# Minibinder design against exonuclease VapC9

The target is exonuclease VapC9 from the TACK group.

Target sequence: MSYAFDAGSILILTRELGERVLDVVGGNSTASLAYYEAGNALWKECNLLARLGVDEAAKALEFTISLLSFMEVIQLKDENLGVRTLFNAFKLNITYYDAAYLSVAEDLGKVLVTDDEKLATAAKEIGVKTLSSRSFIQEQNMI

Starting binder: MDNLTPEEFKEAIEKINDLKILDRLFALVVKMARFYIAEYKKTGDEKYYRKIRMYFAFFFIIVDRERELKEQ

Co-folded model of the target and the binder:
């Protein structure tokens, strides 16, 4: 079974599974935007929410970058993803950023793992199946 | 550390109280993980996958130890 992940789900799975996250994301896909969104999420936890020290955030980001480098990372220029993403964003009235993850899943025929309800609703409108991070962990049954 | 199990690595890390030493080890762990990721993607050899998983475990061992020391 093949999956695509948004940045949020990658971070949740890392928190829930620790090093075992490798076993569930290997050979699976995300958009290259995930590098930046992971960095921004960690910055928010550190700078805005005071939940994480800067040193801890830097280490968490180094882990996430290593994990992403193991995954299949789809770039905007690959197979006309950029234009298809724009079309989906307009059609579904979602942000271009959300549409990027959805378009990766659609183009590759993969299930989208996301905890964003708006994105999940949009995915259903074009026939892309979704799972929450929790449902994904449960379906892997090794977790 | 390339020949240590996660359990052996954790035992060694528990003896370290110097955050600077832990930071240097962390940098090496990241470098090794990325090296083995590249090797696995080139070859598909499962021995490299097992190394990646091992260094990912080392990553969390160091982070947990640093959190422990900062809480003291």
């Amino acid at each position: 079974m093949s999956y695509a992940f948004d940045a949020g789900s990658i971070l949740i799975l890392t928190r829930e599974l620790g090093e075992r996250v490798l076993d569930v994301v290997g050979g699976n896909s995300t958009a290259s935007l995930a590098y930046y969104e992971a960095g921004n999420a960690l910055w928010k936890e550190c700078n805005l929410l005071a939940r994480l020290g800067v040193d801890e955030a830097a280490k968490a980001l180094e882990f996430t970058i290593s994990l992403l480098s193991f995954m299949e990372v789809i770039q905007l220029k690959d197979e006309n993803l950029g234009v298809r993403t724009l079309f989906n964003a307009f059609k579904l009235n979602i942000t271009y950023y959300d549409a990027a993850y959805l378009s990766v899943a659609e183009d590759l025929g993969k299930v989208l793992v996301t905890d964003d309800e708006k994105l999940a609703t949009a995915a259903k409108e074009i026939g892309v199946k979704t799972l929450s991070s929790r449902s994904f962990i449960q379906e892997q049954n090794m977790i | 550390m390339d020949n240590l199990t996660p359990e052996e690595f954790k035992e060694a890390i528990e003896k370290i109280n110097d955050l600077k030493i832990l930071d240097r080890l962390f940098a090496l762990v990241v470098k090794m993980a990325r090296f083995y990721i590249a090797e696995y993607k080139k070859t598909g050899d499962e021995k490299y996958y097992r190394k990646i998983r091992m260094y990912f475990a080392f990553f969390f061992i160091i982070v947990d130890r640093e959190r422990e020391l900062k809480e003291q």

All structures and binding effects here are model predictions, and experiments might show otherwise.

## Trial 1: Y40S + K70Y

Binder Tyr40 rests against target Phe70, and binder Lys70 forms a salt bridge with target Asp55. After Y40S + K70Y, the binder is predicted to lose affinity relative to the starting design. Ser40 only grazes the phenylalanine and Tyr70 finds no lasting partner, so lost nonpolar contact or lost charge pairing could be responsible.

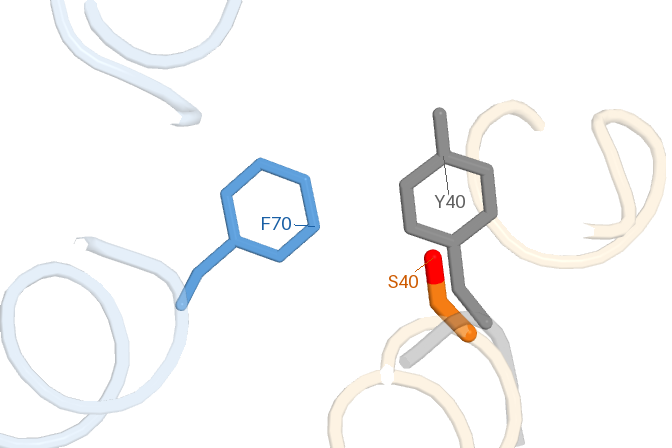
Y40S beside target Phe70, with the old side chain gray, the new one orange and the target blue. These views use one predicted model apiece and draw its polar contacts as dashes; a bond that most other predictions lack is treated as absent in the text.

## Trial 2: A33K + F59M

Binder Ala33 has no lasting target contact, while Phe59 leans on target Phe63. Compared with the starting design, A33K + F59M is predicted to enhance affinity, making this the current lead.

Lys33 forms a salt bridge with target Glu62 and takes over binder Arg34's hydrogen bonds to target Ser66 and the Glu62 backbone. Flexible Met59 touches both Phe63 and Glu62. Lysine's reach and charge plausibly suit this acidic, polar patch, though either substitution may contribute.

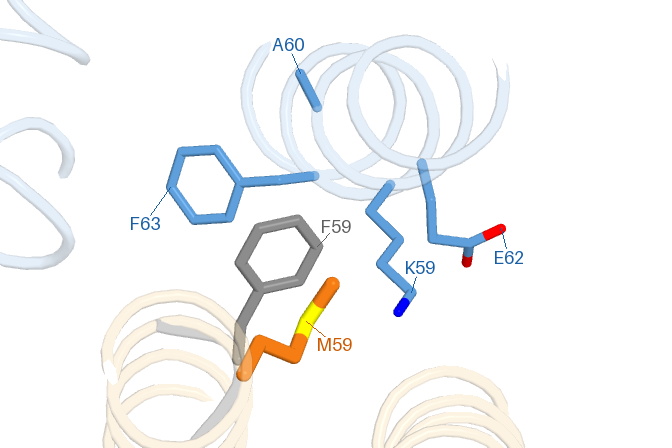
F59M with target Lys59, Ala60, Glu62 and Phe63.

## Trial 3: F26W + K41E

Binder Phe26 lies against target Lys59, and Lys41 hydrogen-bonds to the backbone of target Ser69. For target binding, F26W + K41E is predicted to be strongly detrimental. The complex cannot be placed reliably, leaving no contacts to interpret. Glutamate cannot donate lysine's hydrogen bond, which is one possible cause.

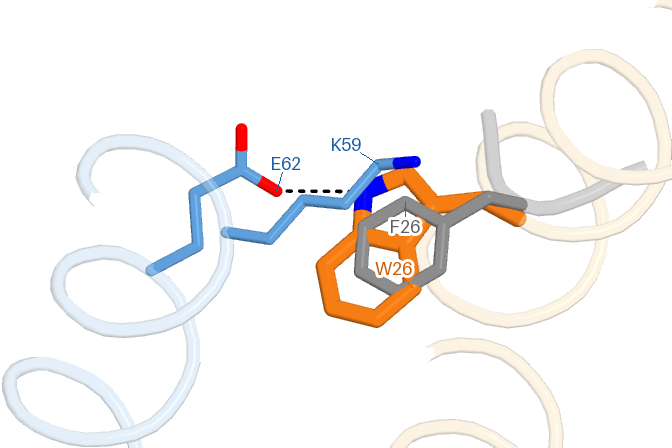
F26W with target Lys59 and Glu62.

## Trial 4: V30K + K70W

Binder Val30 touches target Glu62, and in the current lead Lys70 pairs with target Glu56. Following V30K + K70W, predicted binding falls sharply.

The binder shifts, with Trp70 meeting target Leu52, Gly53 and Glu56. Lys30 gains a salt bridge to Glu62 while binder Lys33 loses its own, suggesting that the lysines compete for one partner.

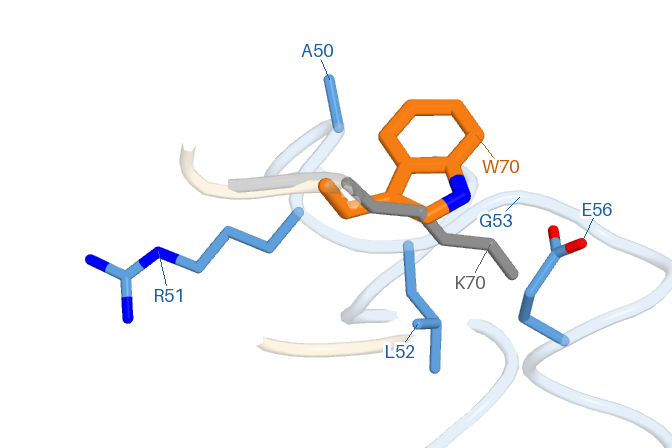
K70W with target Ala50, Arg51, Leu52, Gly53 and Glu56, the old binder overlaid on the new pose.

## Trial 5: I52F + R53F

Binder Ile52 contacts target Phe70, and Arg53 forms a salt bridge with target Asp23. After I52F + R53F, the binder is expected to have much lower affinity than the current lead. Phe52 touches target Leu22 and Phe70, and Phe53 touches target Glu19 and Leu22. These nonpolar additions may not compensate for the lost salt bridge, or may crowd the site.

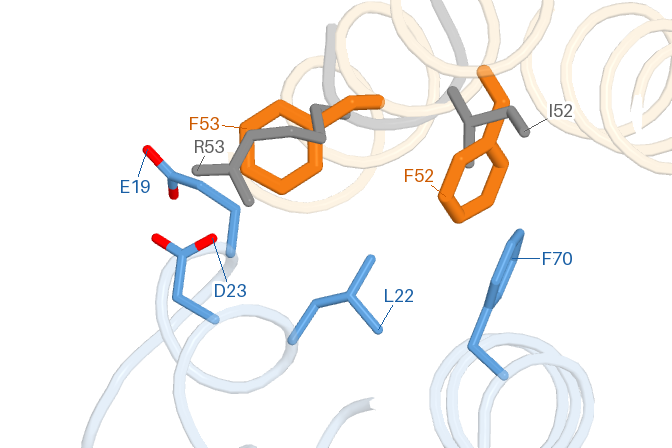
R53F and I52F with target Glu19, Leu22, Asp23 and Phe70.

## Trial 6: R34K + Y40Q

Binder Arg34 pairs with target Glu62, and Tyr40 lies against target Phe70. Compared with the current lead, R34K + Y40Q is predicted to reduce affinity greatly. Both replacements scarcely reach those partners. Positive charge alone may be insufficient at 34, and glutamine, like serine, lacks the tyrosine's broad ring.

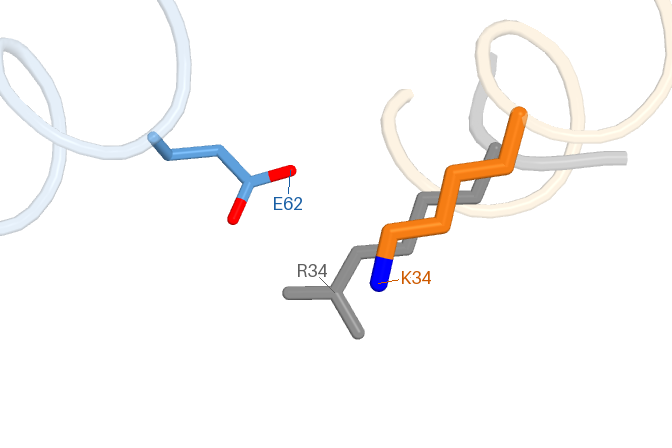
R34K beside target Glu62.

## Trial 7: A57H + K70R

Binder Ala57 sits against target Glu19, and Lys70 pairs with target Glu56. For binding, A57H + K70R is predicted to be highly unfavorable.

His57 adds a hydrogen bond to Glu19, but Arg70 hardly reaches Glu56. Binder Met59 also loses contact with target Glu62, and Lys33 loses its bond to that residue's backbone. Histidine may be too bulky for alanine's place.

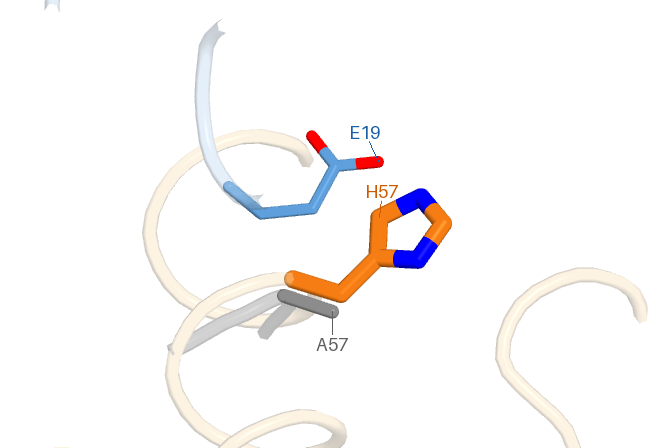
A57H beside target Glu19.

## Trial 8: F26W + I52V

Binder Phe26 rests on target Lys59, and Ile52 on target Phe70. Following F26W + I52V, predicted binding improves, and this design becomes the current lead.

Trp26 spans Lys59 and target Glu62, its larger ring probably covering more of their nonpolar stems, while the smaller Val52 still reaches Phe70. Neither substitution can be credited alone, but tryptophan's tolerance here points toward K41E as the problem in trial 3.

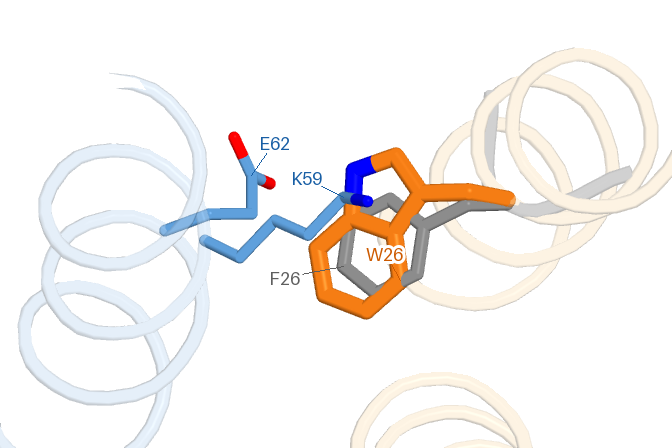
F26W with target Lys59 and Glu62.

## Trial 9: E14D + Y49L

Binder Glu14 makes no lasting target contact, while Tyr49 touches target Leu22 and Phe70. After E14D + Y49L, the binder is expected to roughly match the current lead in affinity, and the pair is not carried forward.

Asp14 likewise stays clear, and Leu49 keeps only Phe70. Binder Arg53 and Phe56 gain contacts with Leu22 and Phe70 respectively, perhaps compensating.

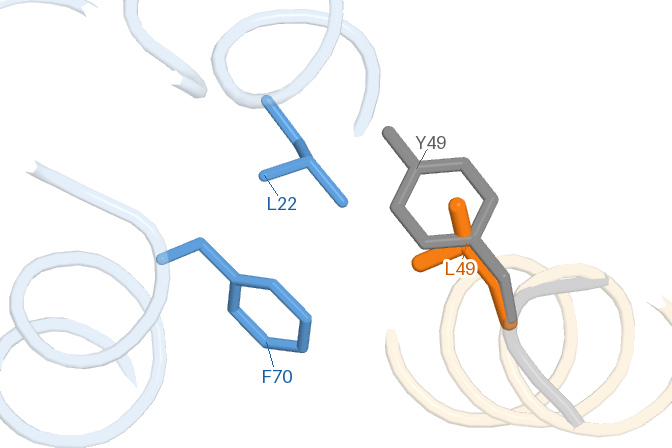
Y49L with target Leu22 and Phe70.

## Trial 10: M59E + F60L

Binder Met59 touches target Phe63, while Phe60 spans target Thr14, Gly18, Glu19 and Phe63. Compared with the current lead, M59E + F60L is predicted to reduce affinity. Glu59 retains its contact but brings negative charge near target Glu62, and Leu60 falls short of Thr14. Repulsion and reduced coverage are both plausible causes.

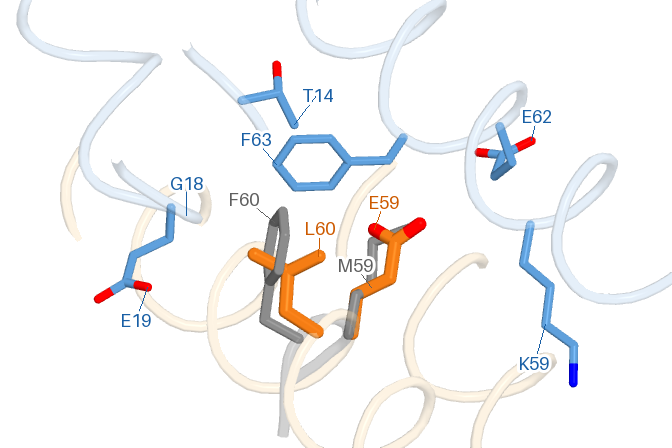
F60L and M59E with target Thr14, Gly18, Glu19, Lys59, Glu62 and Phe63.

## Trial 11: R34A + F56L

Binder Arg34 pairs with target Glu62, and Phe56 nestles against target Leu22, Phe63 and Ser66. For binding, R34A + F56L is predicted to be very damaging. Ala34 loses touch with the target, and Leu56 misses Ser66. Binder Lys33 also loses its salt bridge, so Glu62 is left without either charged partner, a likely cost.

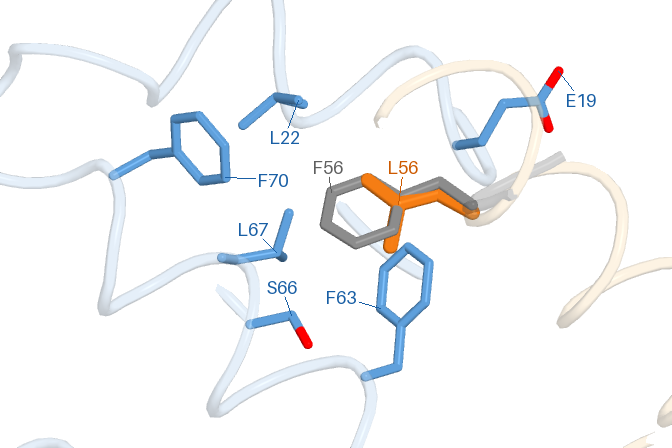
F56L with target Glu19, Leu22, Phe63, Ser66, Leu67 and Phe70.

## Trial 12: I37T + Y49R

Binder Ile37 contacts target Ser66 and Phe70, and Tyr49 contacts target Leu22 and Phe70. Following I37T + Y49R, modelled binding drops steeply. Thr37 keeps only Phe70, and Arg49 only Leu22. Given the tolerated leucine at 49, this patch seems to prefer nonpolar neighbors.

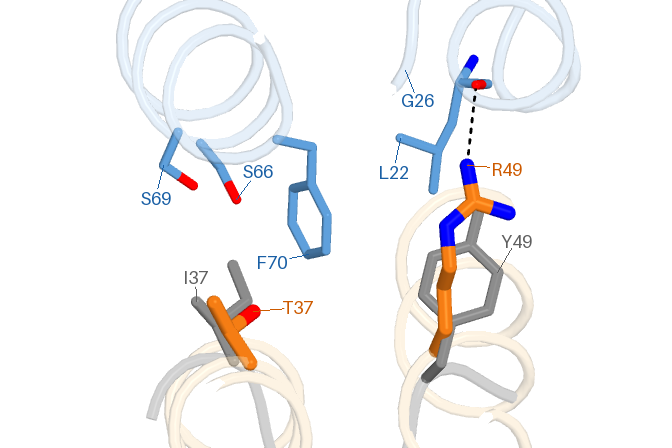
I37T and Y49R with target Leu22, Gly26, Ser66, Ser69 and Phe70.

## Trial 13: F60L + K70Q

Binder Phe60 covers target Thr14, Gly18, Glu19 and Phe63, while Lys70 now only brushes target Glu56. After F60L + K70Q, the binder is predicted to lose much affinity relative to the current lead.

Leu60 again misses Thr14, and Gln70 has no lasting partner. Binder Lys33 also loses its salt bridge to target Glu62, hinting at a wider loosening that the local changes do not readily explain.

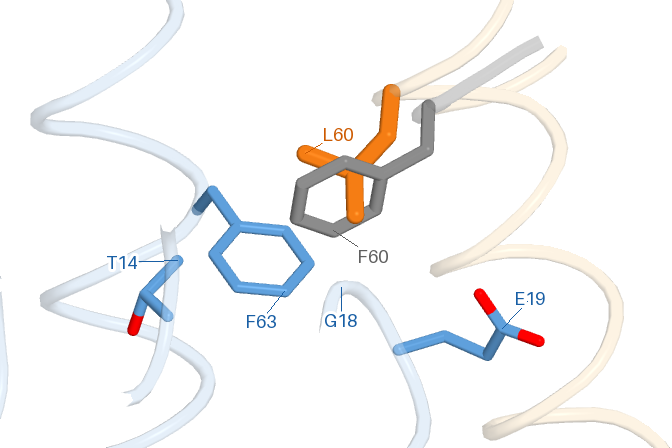
F60L with target Thr14, Gly18, Glu19 and Phe63.

## Trial 14: W26Q + K33E

Binder Trp26 lies across target Lys59 and Glu62, while Lys33 bonds to target Glu62 and Ser66. Compared with the current lead, W26Q + K33E is predicted to weaken affinity severely. No dependable binding arrangement emerges. Glu33 would probably repel Glu62, and Gln26 gives up the aromatic surface.

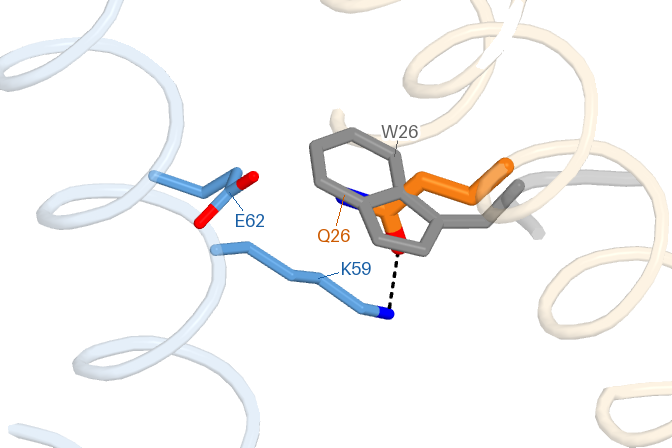
W26Q with target Lys59 and Glu62.

## Trial 15: K41A + F60I

Binder Lys41 touches target Ser69 and hydrogen-bonds to its backbone, and Phe60 reaches from target Phe63 to Thr14. For binding, K41A + F60I is predicted to be strongly detrimental. Ala41 loses the target, and Ile60, like leucine, misses Thr14. Both positions appear to need their original reach, though their effects are not separated.

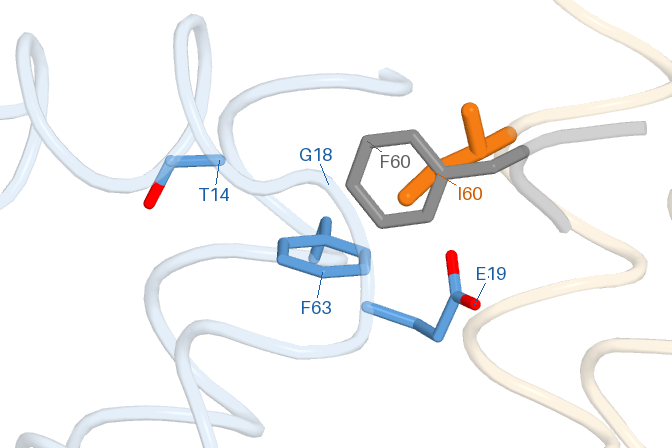
F60I with target Thr14, Gly18, Glu19 and Phe63.

## Trial 16: W26Y + R53K

Binder Trp26 covers target Lys59 and Glu62, and Arg53 pairs with target Asp23. Following W26Y + R53K, predicted binding declines. Lys53 preserves the salt bridge, but Tyr26 reaches only Lys59, making the smaller ring a plausible cause.

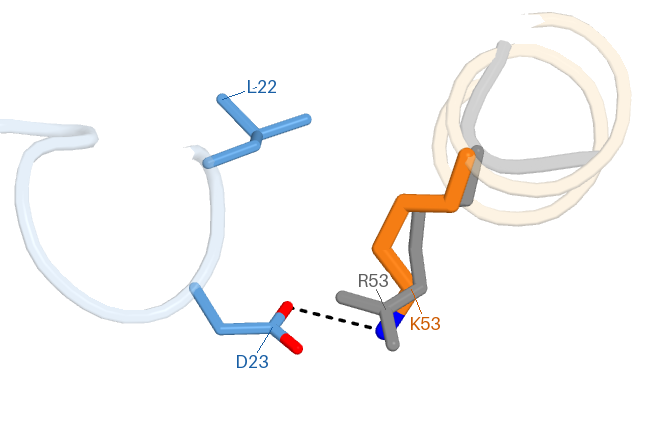
R53K with target Leu22 and Asp23.

## What the predictions favor

The best design comes from trial 8 and carries F26W + A33K + I52V + F59M. It is predicted to bind far better than the starting design, with a confidently modelled interface.

Final binder: MDNLTPEEFKEAIEKINDLKILDRLWALVVKMKRFYIAEYKKTGDEKYYRKVRMYFAFMFIIVDRERELKEQ

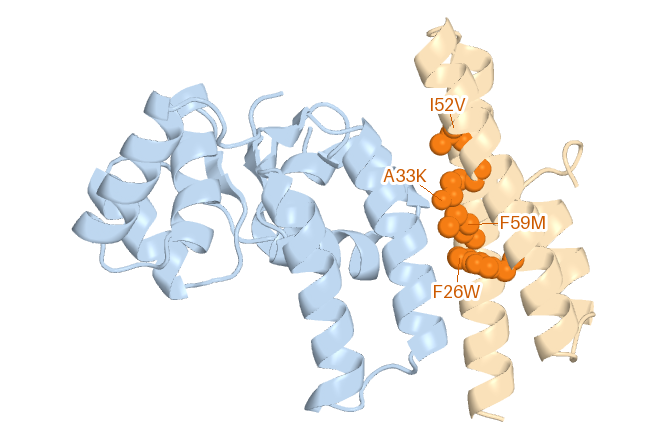
The final complex, with the target pale blue, the binder pale orange and the changed side chains as orange spheres.

Because substitutions come in pairs, individual preferences are inferences. The predictions favor nonpolar coverage of target Leu22, Phe63 and Phe70, supplied by binder Ile37, Tyr40, Val52, Phe56, Met59, Phe60 and either tyrosine or leucine at 49. Large rings appear useful at binder position 26, across target Lys59 and Glu62, and at 60, reaching target Thr14.

Around this surface, they favor binder Lys33 and Arg34 at target Glu62, a positive residue at 53 for target Asp23, and Lys41 for the target Ser69 backbone. They disfavor acidic residues at binder positions 33, 41 and 59, an extra lysine at 30, added bulk at 57, and smaller or more polar replacements at 37, 40, 56 and 60. Binder Lys70 is worth retaining despite its faint final contact, since every pair replacing it lowers predicted affinity.